Mutating a nanobody against the UPF0235 protein BWY60_00934

A lysine on one strand of the target presents a charged tip, a long nonpolar stem and a stretch of backbone available for hydrogen bonding. Beside it lie a phenylalanine and a short helix, which complete the site. The target is the UPF0235 protein BWY60_00934 from unclassified Actinomycetota, possibly just one domain of it, and the binder is a nanobody. Every structure and outcome here comes from computation, and no affinity has been measured.

Target sequence: MEVEKIKLSIRPGAAENSVEGFFGDRIKIRIKARPEKGKANKELIAFISEKTGIPKKDIEIISGKTSNLKEIRVIKNSSASICSMLIACCNVVPDGLVPDKSLKR

Starting nanobody: QVQLVESGGGLAQAGGSLRLSCAASGRTFSIIATAWFRQPPGKEREFVAAGDWSDGKTYYADSVKGRFTISRDNAKNTVYLQMNSLKPEDTAVYYCAAAKYDEVDPYLVSLYWGQGTQVTVSS

In silico complex, binder last:
Amino acid sequence: MEVEKIKLSIRPGAAENSVEGFFGDRIKIRIKARPEKGKANKELIAFISEKTGIPKKDIEIISGKTSNLKEIRVIKNSSASICSMLIACCNVVPDGLVPDKSLKR
Amino acid sequence: QVQLVESGGGLAQAGGSLRLSCAASGRTFSIIATAWFRQPPGKEREFVAAGDWSDGKTYYADSVKGRFTISRDNAKNTVYLQMNSLKPEDTAVYYCAAAKYDEVDPYLVSLYWGQGTQVTVSS
């Protein structure tokens, strides 16, 4: 079991969840939940779990629960960087079968 | 502390090639990932490519797949972005970023940014 901590900048009230870039040394994440206490935090944990495969119980907001500037702690079973996984999600369409013809160029 | 310096930018013709370099100096031992981002004129910074050096996996934005390649020369602490088949829409300031374990809190991953290098692709 290994631990990784990551600094985030959260933007609630978005149309969908996404990793949007950076704010200083923080990964900027848009969260579709309203900014009401607790709702955005639950959605953030769910989003991180979805993108990294880490169970929700192993993801904890350890700083900034009531702030857009948060720090999370992740308990992981592999050497792979959670930070690199989130970075790679930034404005990226997943690899694999792509039936969409929108990328005609 | 880590400092990143990009180089290799400049003016290119559509269809041409450029190779960007990101030289890391300082305490580079614990760098675990390196990425390239770009900021086109009037737009926000967007992801281009990343390498996870813990497992060797690489990632690319769909807009650059098959045209751009990220690589690392570990002996020189340098990461490269080979940019082929350049298009005018590749015009941007290109930034190198590194993810590194913090020196004070060994569980914290800290991000470091270079100053950027301009790439301009003319039609």
């Amino acid at each position: 079991m290994e631990v990784e901590k990551i600094k985030l900048s959260i933007r609630p009230g978005a149309a969908e969840n996404s990793v949007e870039g950076f704010f200083g040394d923080r990964i900027k994440i848009r969260i579709k939940a309203r900014p009401e206490k607790g709702k955005a935090n639950k959605e953030l944990i769910a989003f991180i779990s979805e993108k990294t495969g880490i169970p929700k119980k192993d993801i904890e907001i350890i700083s900034g629960k009531t702030s857009n500037l948060k720090e999370i702690r992740v308990i992981k079973n592999s050497s792979a960087s959670i930070c690199s996984m989130l970075i790679a999600c930034c404005n990226v369409v997943p690899d694999g079968l792509v039936p969409d013809k929108s990328l005609k160029r | 502390q880590v400092q990143l310096v990009e180089s290799g930018g400049g003016l290119a013709q559509a269809g041409g090639s450029l190779r960007l370099s990101c030289a890391a100096s300082g305490r580079t031992f614990s760098i675990i990932a390196t990425a390239w981002f770009r900021q086109p004129p009037g737009k926000e910074r967007e992801f281009v490519a990343a390498g996870d050096w813990s497992d060797g996996k690489t990632y690319y934005a769909d807009s650059v797949k098959g045209r751009f390649t990220i690589s690392r020369d570990n002996a020189k602490n340098t990461v490269y972005l080979q940019m082929n088949s350049l298009k005018p829409e590749d015009t941007a300031v290109y930034y190198c970023a590194a993810a590194k374990y913090d020196e004070v809190d060994p569980y914290l991953v800290s991000l470091y940014w270079g100053q950027g290098t301009q790439v301009t692709v003319s039609s």

Residues are numbered sequentially along each chain, without an antibody numbering scheme. In the starting model, the binder's CDR3 loop runs along the target strand that carries the lysine, K5. Binder Y107 and V109 form backbone hydrogen bonds with it, and binder D105 makes a salt bridge to its tip. CDR2 faces the target helix around S84 and A88, while the framework residues F37, F47 and W113 together cover target F22, I87, A88 and C90. Each mutant is made from, and compared with, the parent sequence, meaning the best design so far.

1. L108->Q is predicted to leave the binder's hold on the target far looser than that of the parent sequence. In CDR3, L108 lies against target K5 and K7, whereas the glutamine mutant cannot be placed reliably on the target. Lysine is hydrocarbon for most of its length, so a plausible reading is that leucine fits against these stems in a way that a polar amide does not.

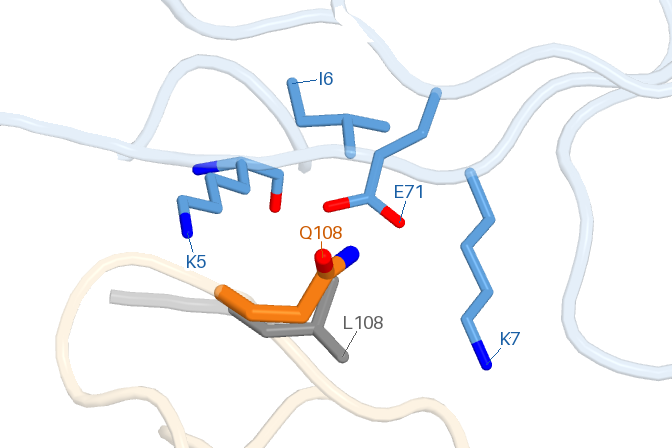
L108->Q, overlaid on the parent's pose near target K5, I6, K7 and E71, with the old side chain gray, the new one orange and target residues blue. Dashes in these pictures mark polar contacts in a single prediction; the text counts only contacts that most of the models share.

2. The mutant combining D52->V and S54->G should bind much less tightly than the parent sequence. Both positions are in CDR2. D52 touches target S84 and hydrogen bonds to it, while S54 only grazes target S79, A80 and S81. The mutant has no dependable bound model. Valine cannot make that side-chain hydrogen bond and glycine makes a loop more flexible, but this pair alone cannot separate the two effects.

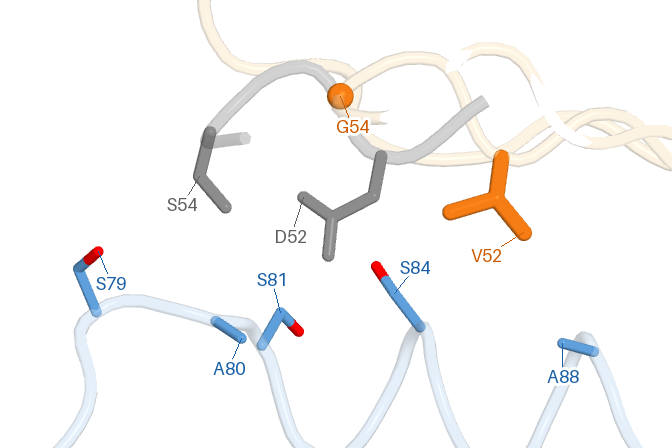
D52->V and S54->G beside target S79, A80, S81, S84 and A88.

3. With L108->F, the binder is expected to hold the target far less firmly. Leucine's contacts with target K5 and K7 give way to an uncertain binding arrangement. Since phenylalanine is also hydrophobic, nonpolar character alone seems insufficient here, and the broad, rigid ring may fit poorly against the lysines.

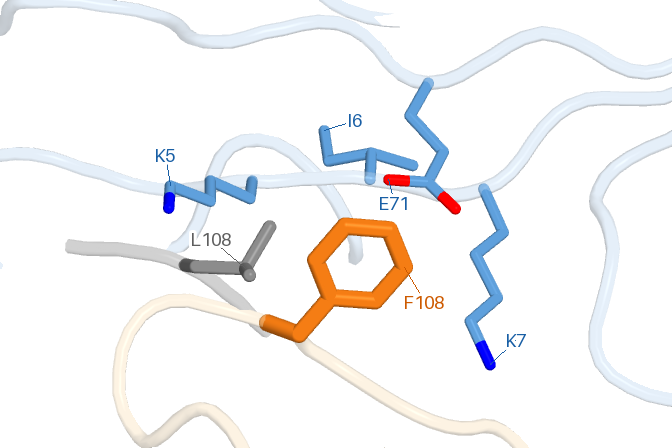
L108->F beside target K5, I6, K7 and E71.

4. L111->K loosens the predicted hold by a wide margin. This CDR3 leucine rests against target F22 and D25, and with lysine the modelling finds no convincing complex. A positive charge might seem a good partner for D25, but it would also sit next to the ring of F22, where shielding it from water is probably costly.

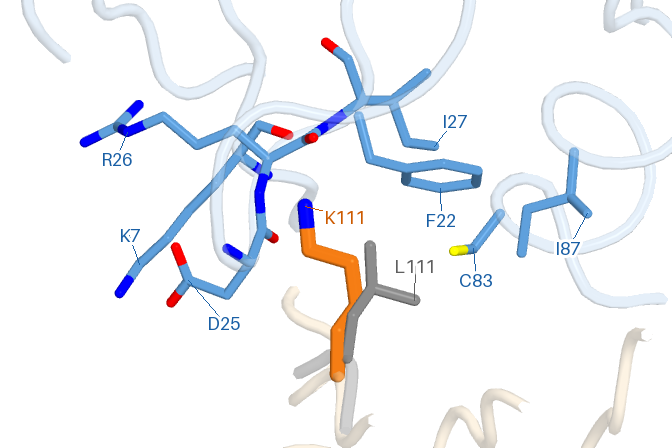
L111->K, overlaid on the parent's pose near target F22, D25, I27, C83 and I87.

5. The Y59->A mutant should bind far more weakly than the parent sequence. The CDR2 tyrosine covers A88 on the target helix, and without it the binder's position becomes unreliable. Target A88 has only a methyl group to offer, so the binder probably needs a large side chain to reach across and bury it.

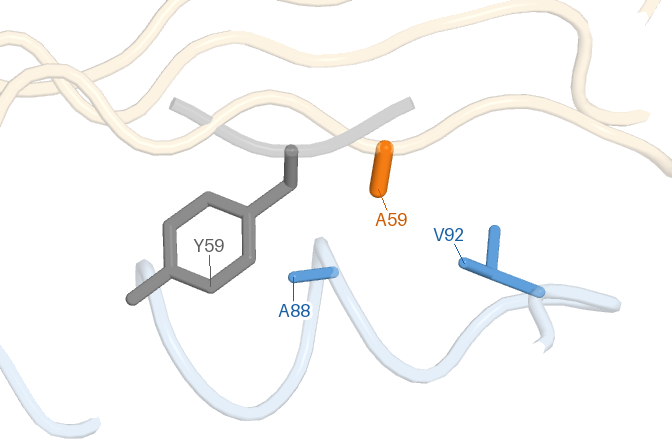
Y59->A near target A88 and V92.

6. With D55->S and S110->K together, the binder is predicted to hold the target more firmly. In CDR2, D55 hardly reaches target A80, whereas serine settles against it, and binder D52 gains contact with target S81. In CDR3, S110 has no consistent partner, and the new lysine lies near target K7, a charge of the same sign. The contacts suggest that a small, neutral residue lets CDR2 sit closer, but neither mutation is tested alone, so the gain belongs to the pair. Both enter the parent sequence.

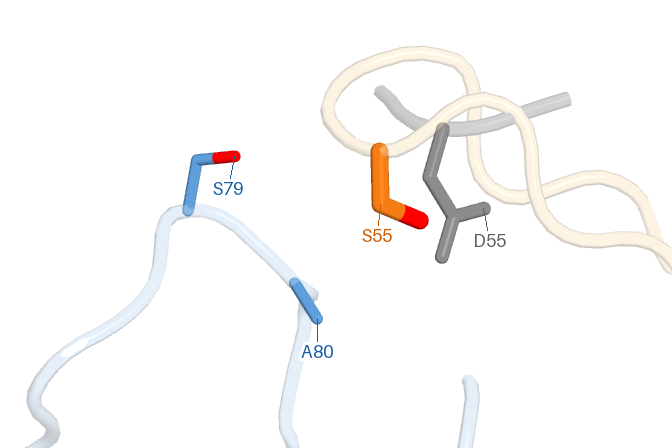
D55->S beside target S79 and A80.

7. Y107->F leaves the modelled hold about as it is. Either ring at this CDR3 position lies against target V3 and K5, and the backbone hydrogen bond to K5 persists. The tyrosine hydroxyl therefore appears to contribute little. With no gain from removing it, the parent sequence keeps Y107.

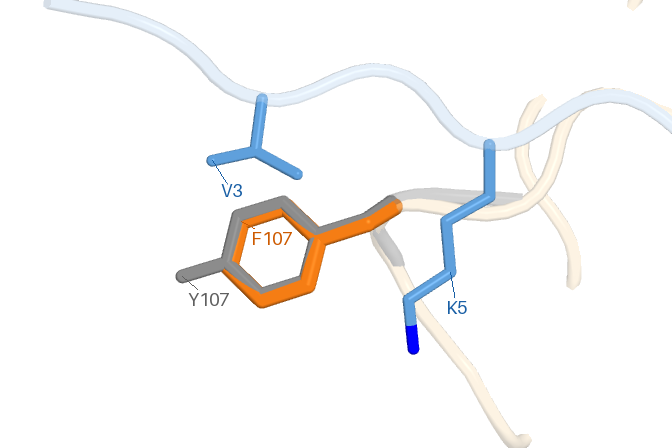
Y107->F beside target V3 and K5.

8. The mutant carrying Y107->N and L108->I should bind much less tightly than the parent sequence. The original CDR3 pair spans target V3, K5 and K7, but the new pair yields no trustworthy complex. Asparagine removes the aromatic surface, and isoleucine moves a branch next to the backbone in the segment that pairs with the target strand. Either change, or both, could be responsible.

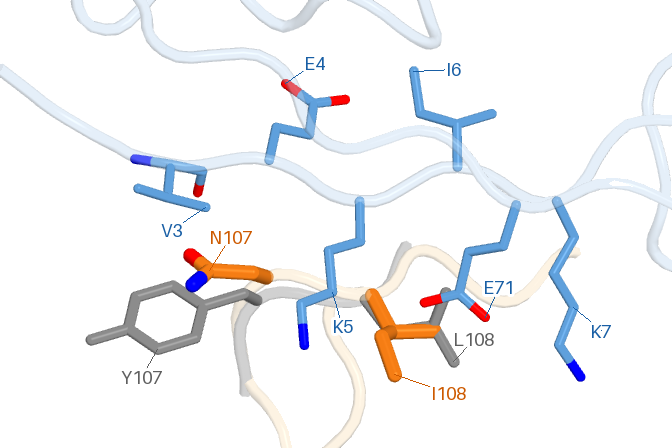
Y107->N and L108->I, overlaid on the parent's pose near target V3, E4, K5, I6, K7 and E71.

9. With I32->N and V109->L, the binder is expected to hold the target far less firmly. I32, in CDR1, only brushes target S81 in the parent sequence. V109, in CDR3, touches target E4 and C83 and shares a backbone hydrogen bond with K5. The mutant's placement is too uncertain to show new contacts. Valine favors strand geometry and a longer leucine might disturb the pairing, although the polar substitution at position 32 could matter too.

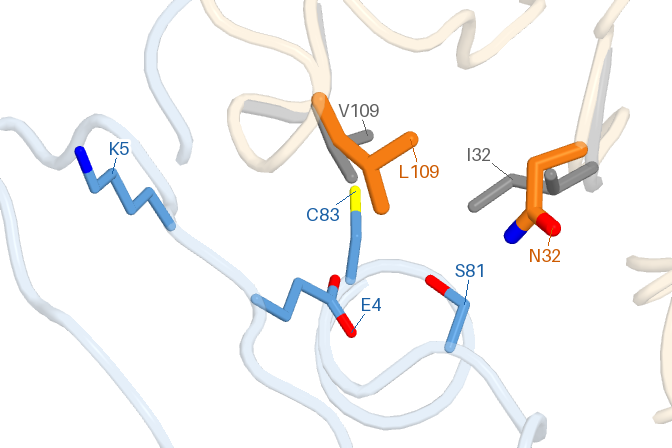
V109->L and I32->N near target E4, K5, S81 and C83.

10. D52->L makes the computed hold far looser. In the current parent sequence, D52 nestles against target A80, S81 and S84, hydrogen bonding to S84 and to the backbone of S81. The leucine mutant has no well-defined bound position. Leucine resembles aspartate in outline but cannot accept those bonds, which suggests that polarity matters here and could also explain the result with valine in mutant 2.

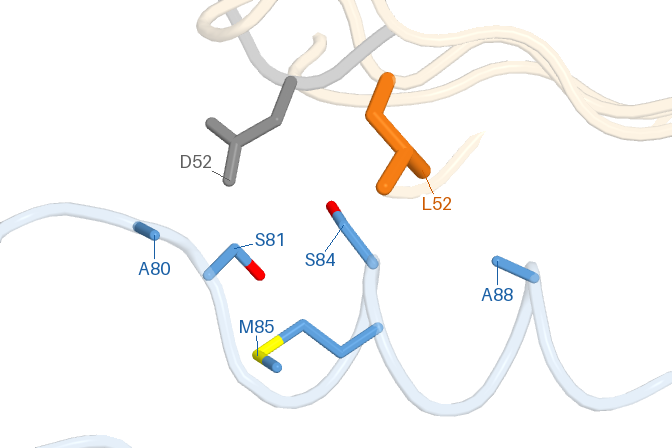
D52->L beside target A80, S81, S84, M85 and A88.

11. The D105->E mutant should bind more tightly than the parent sequence. Both acids form a salt bridge with target K5, and both lie near the like charge of target E71. Glutamate, longer by a methylene group, also rests against K5. Meanwhile binder P106 gains a backbone hydrogen bond to K5, and binder K110 is no longer close to target K7. The extra reach may let CDR3 seat better while keeping the charge pair. E105 is carried forward.

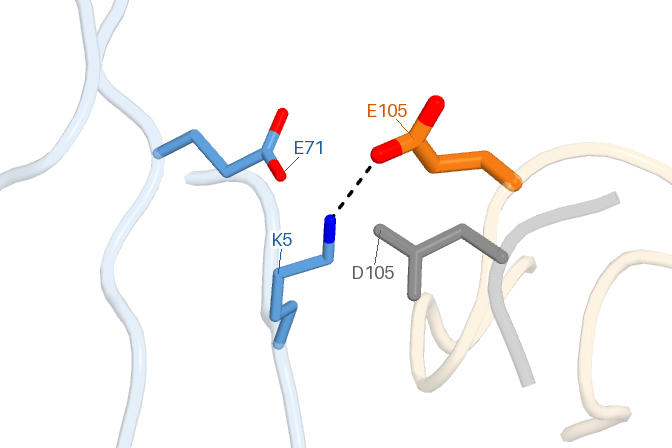
D105->E beside target K5 and E71.

12. With Y59->R, the binder is predicted to hold the target less firmly. Arginine still reaches target A88, but the surrounding contacts shift. Binder F47 loses target I87, while binder L111 picks up C83 and I87 and binder I32 meets S81. These additions evidently do not compensate. Together with the alanine result, this suggests that length helps at position 59, but that a ring covers A88 better than a flexible, charged chain.

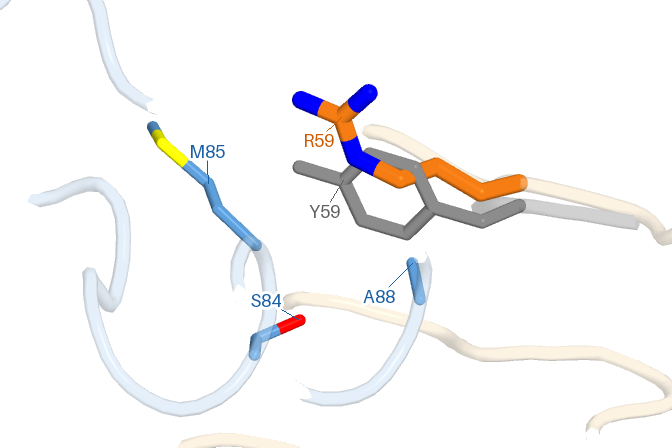
Y59->R beside target S84, M85 and A88.

13. L111->F tightens the predicted hold. Leucine touches target F22 and D25, whereas phenylalanine keeps F22, leaves D25 and reaches I27, C83 and I87. The larger ring seems to fill a hydrophobic hollow between the target's strands and helix, consistent with the poor showing of lysine here. Elsewhere, binder D52 trades its hydrogen bond to target S84 for one to S81 while still touching S84, binder S54 lets go of target S79, and binder K110 again approaches target K7. F111 joins the parent sequence.

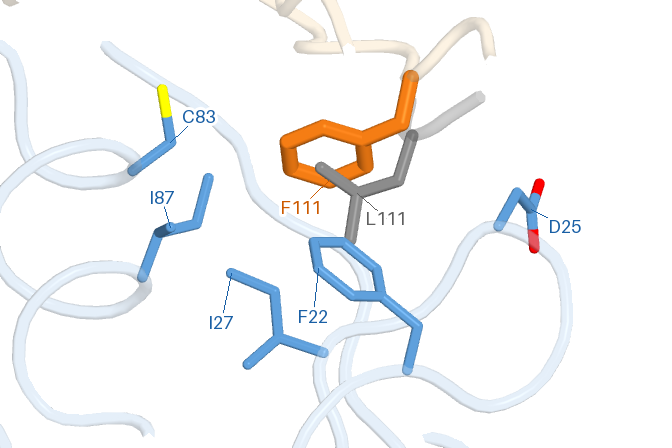
L111->F among target F22, D25, I27, C83 and I87.

14. The mutant with S54->G and Y107->F should bind about as well as the parent sequence. Serine and glycine alike only skim target S79, and phenylalanine preserves tyrosine's contacts with target V3 and K5, including the backbone bond. Tolerance of glycine here points toward D52->V as the damaging change in mutant 2, although the background differs. Neither mutation is kept.

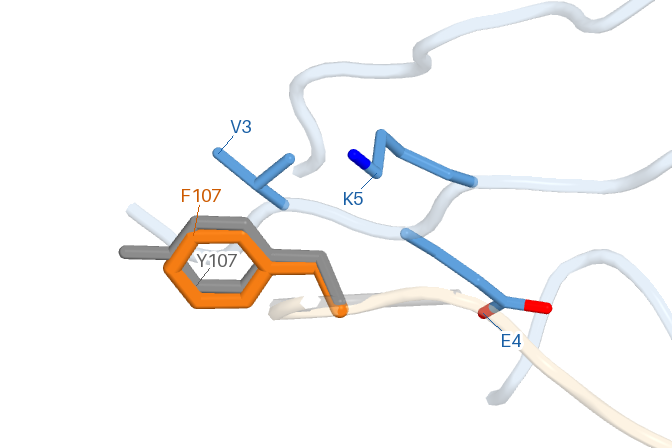
Y107->F beside target V3, E4 and K5.

15. With I32->V and A33->L in CDR1, the binder is expected to hold the target less firmly. I32 now rests on target C83, which the shorter valine scarcely reaches. A33 lies at the fringe of target S81 and S84, whereas leucine presses against S84 and I87. Binder D52 regains its hydrogen bond to S84 and binder Y107 meets target E4, but D52 loses close contact with S81 and binder F111 loses C83. Poorer coverage of C83 may explain the decline, though it cannot be assigned to either mutation alone.

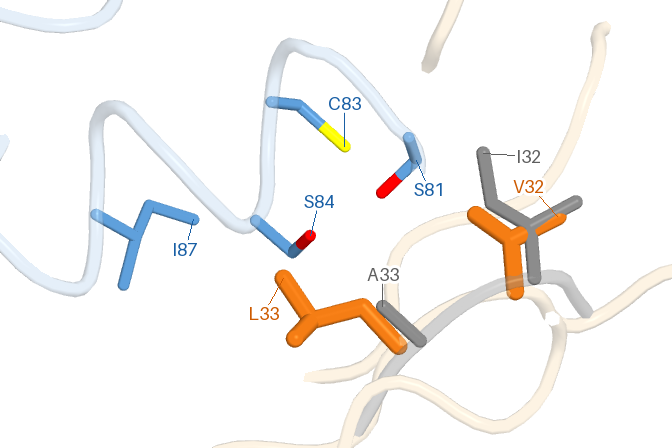
A33->L and I32->V near target S81, C83, S84 and I87.

16. Y107->F, on its own in the current parent sequence, leaves the modelled hold essentially unchanged. The ring again meets target V3 and K5, and the backbone bond to K5 remains. The hydroxyl appears dispensable in this background too, and the parent sequence stays as it is.

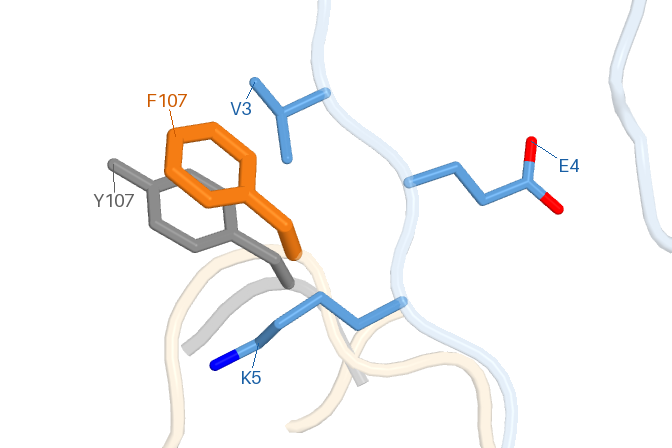
Y107->F near target V3, E4 and K5.

17. The L108->E mutant should bind less tightly than the parent sequence. Glutamate still lies against target K5 and K7, but forms no salt bridge with either and brings its charge near target E71. Binder D52 also loses a hydrogen bond to target S81 and its contact with S84, while binder S54 gains S79. Repulsion from E71 and a less suitable surface for the lysine stems may both contribute. This mutant keeps a defined position, unlike the earlier ones at 108, but its parent sequence is different, so glutamate need not be the milder substitution.

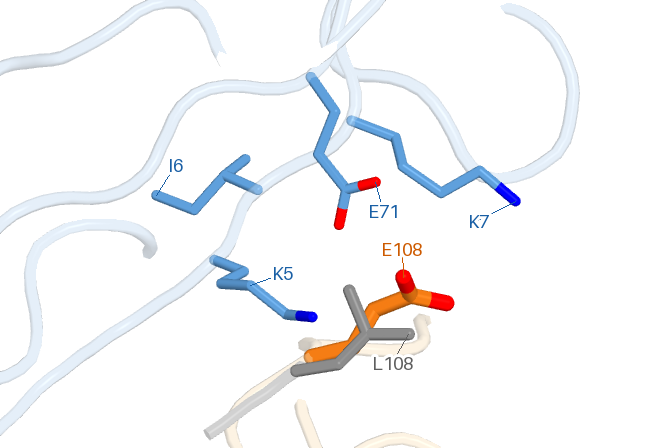
L108->E beside target K5, I6, K7 and E71.

The best design overall is mutant 13, which carries D55->S, D105->E, S110->K and L111->F. It is predicted to bind far better than the starting nanobody, and its interface is modelled with confidence.

Final nanobody: QVQLVESGGGLAQAGGSLRLSCAASGRTFSIIATAWFRQPPGKEREFVAAGDWSSGKTYYADSVKGRFTISRDNAKNTVYLQMNSLKPEDTAVYYCAAAKYDEVEPYLVKFYWGQGTQVTVSS

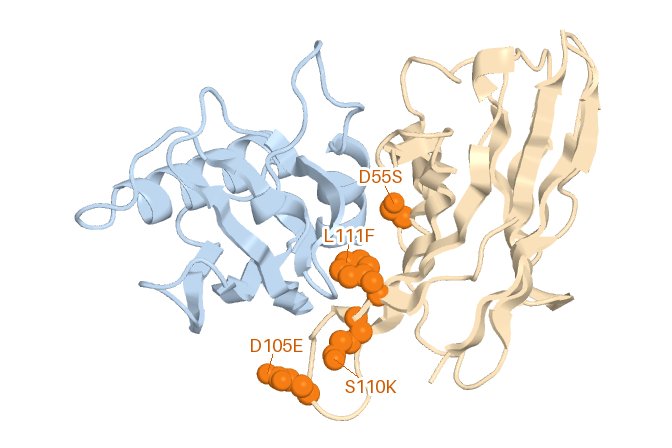
The final complex, with the target pale blue, the binder pale orange and the side chains that differ from the start shown as orange spheres.

Along the target's K5 strand, the predictions favor a CDR3 that pairs through the backbone at binder positions 106, 107 and 109. Glutamate at 105 does better than aspartate opposite K5. Position 107 accepts tyrosine or phenylalanine over target V3, and leucine outperforms every replacement tried at 108, against target K5 and K7. Valine at 109 is the safer choice, though it is changed only as part of a pair.

On the nonpolar surface formed by target F22, I27, C83 and I87, the predictions favor phenylalanine at binder position 111, with I32 beside C83 and the unmutated F37, F47 and W113 covering the adjoining surface. Around the helix, they favor a hydrogen-bonding aspartate at 52 for target S81 and S84, and tyrosine at 59 over target A88. Serine at 55 and lysine at 110 are supported only in combination.

The changes to avoid, by these predictions, are a hydrophobic side chain at 52, a tiny or positively charged one at 59, a polar, acidic or aromatic one at 108, and a positive charge at 111. A nearby target charge is not reason enough to add its opposite, since both E108 and K111 are predicted to bind less well than the leucines they replace.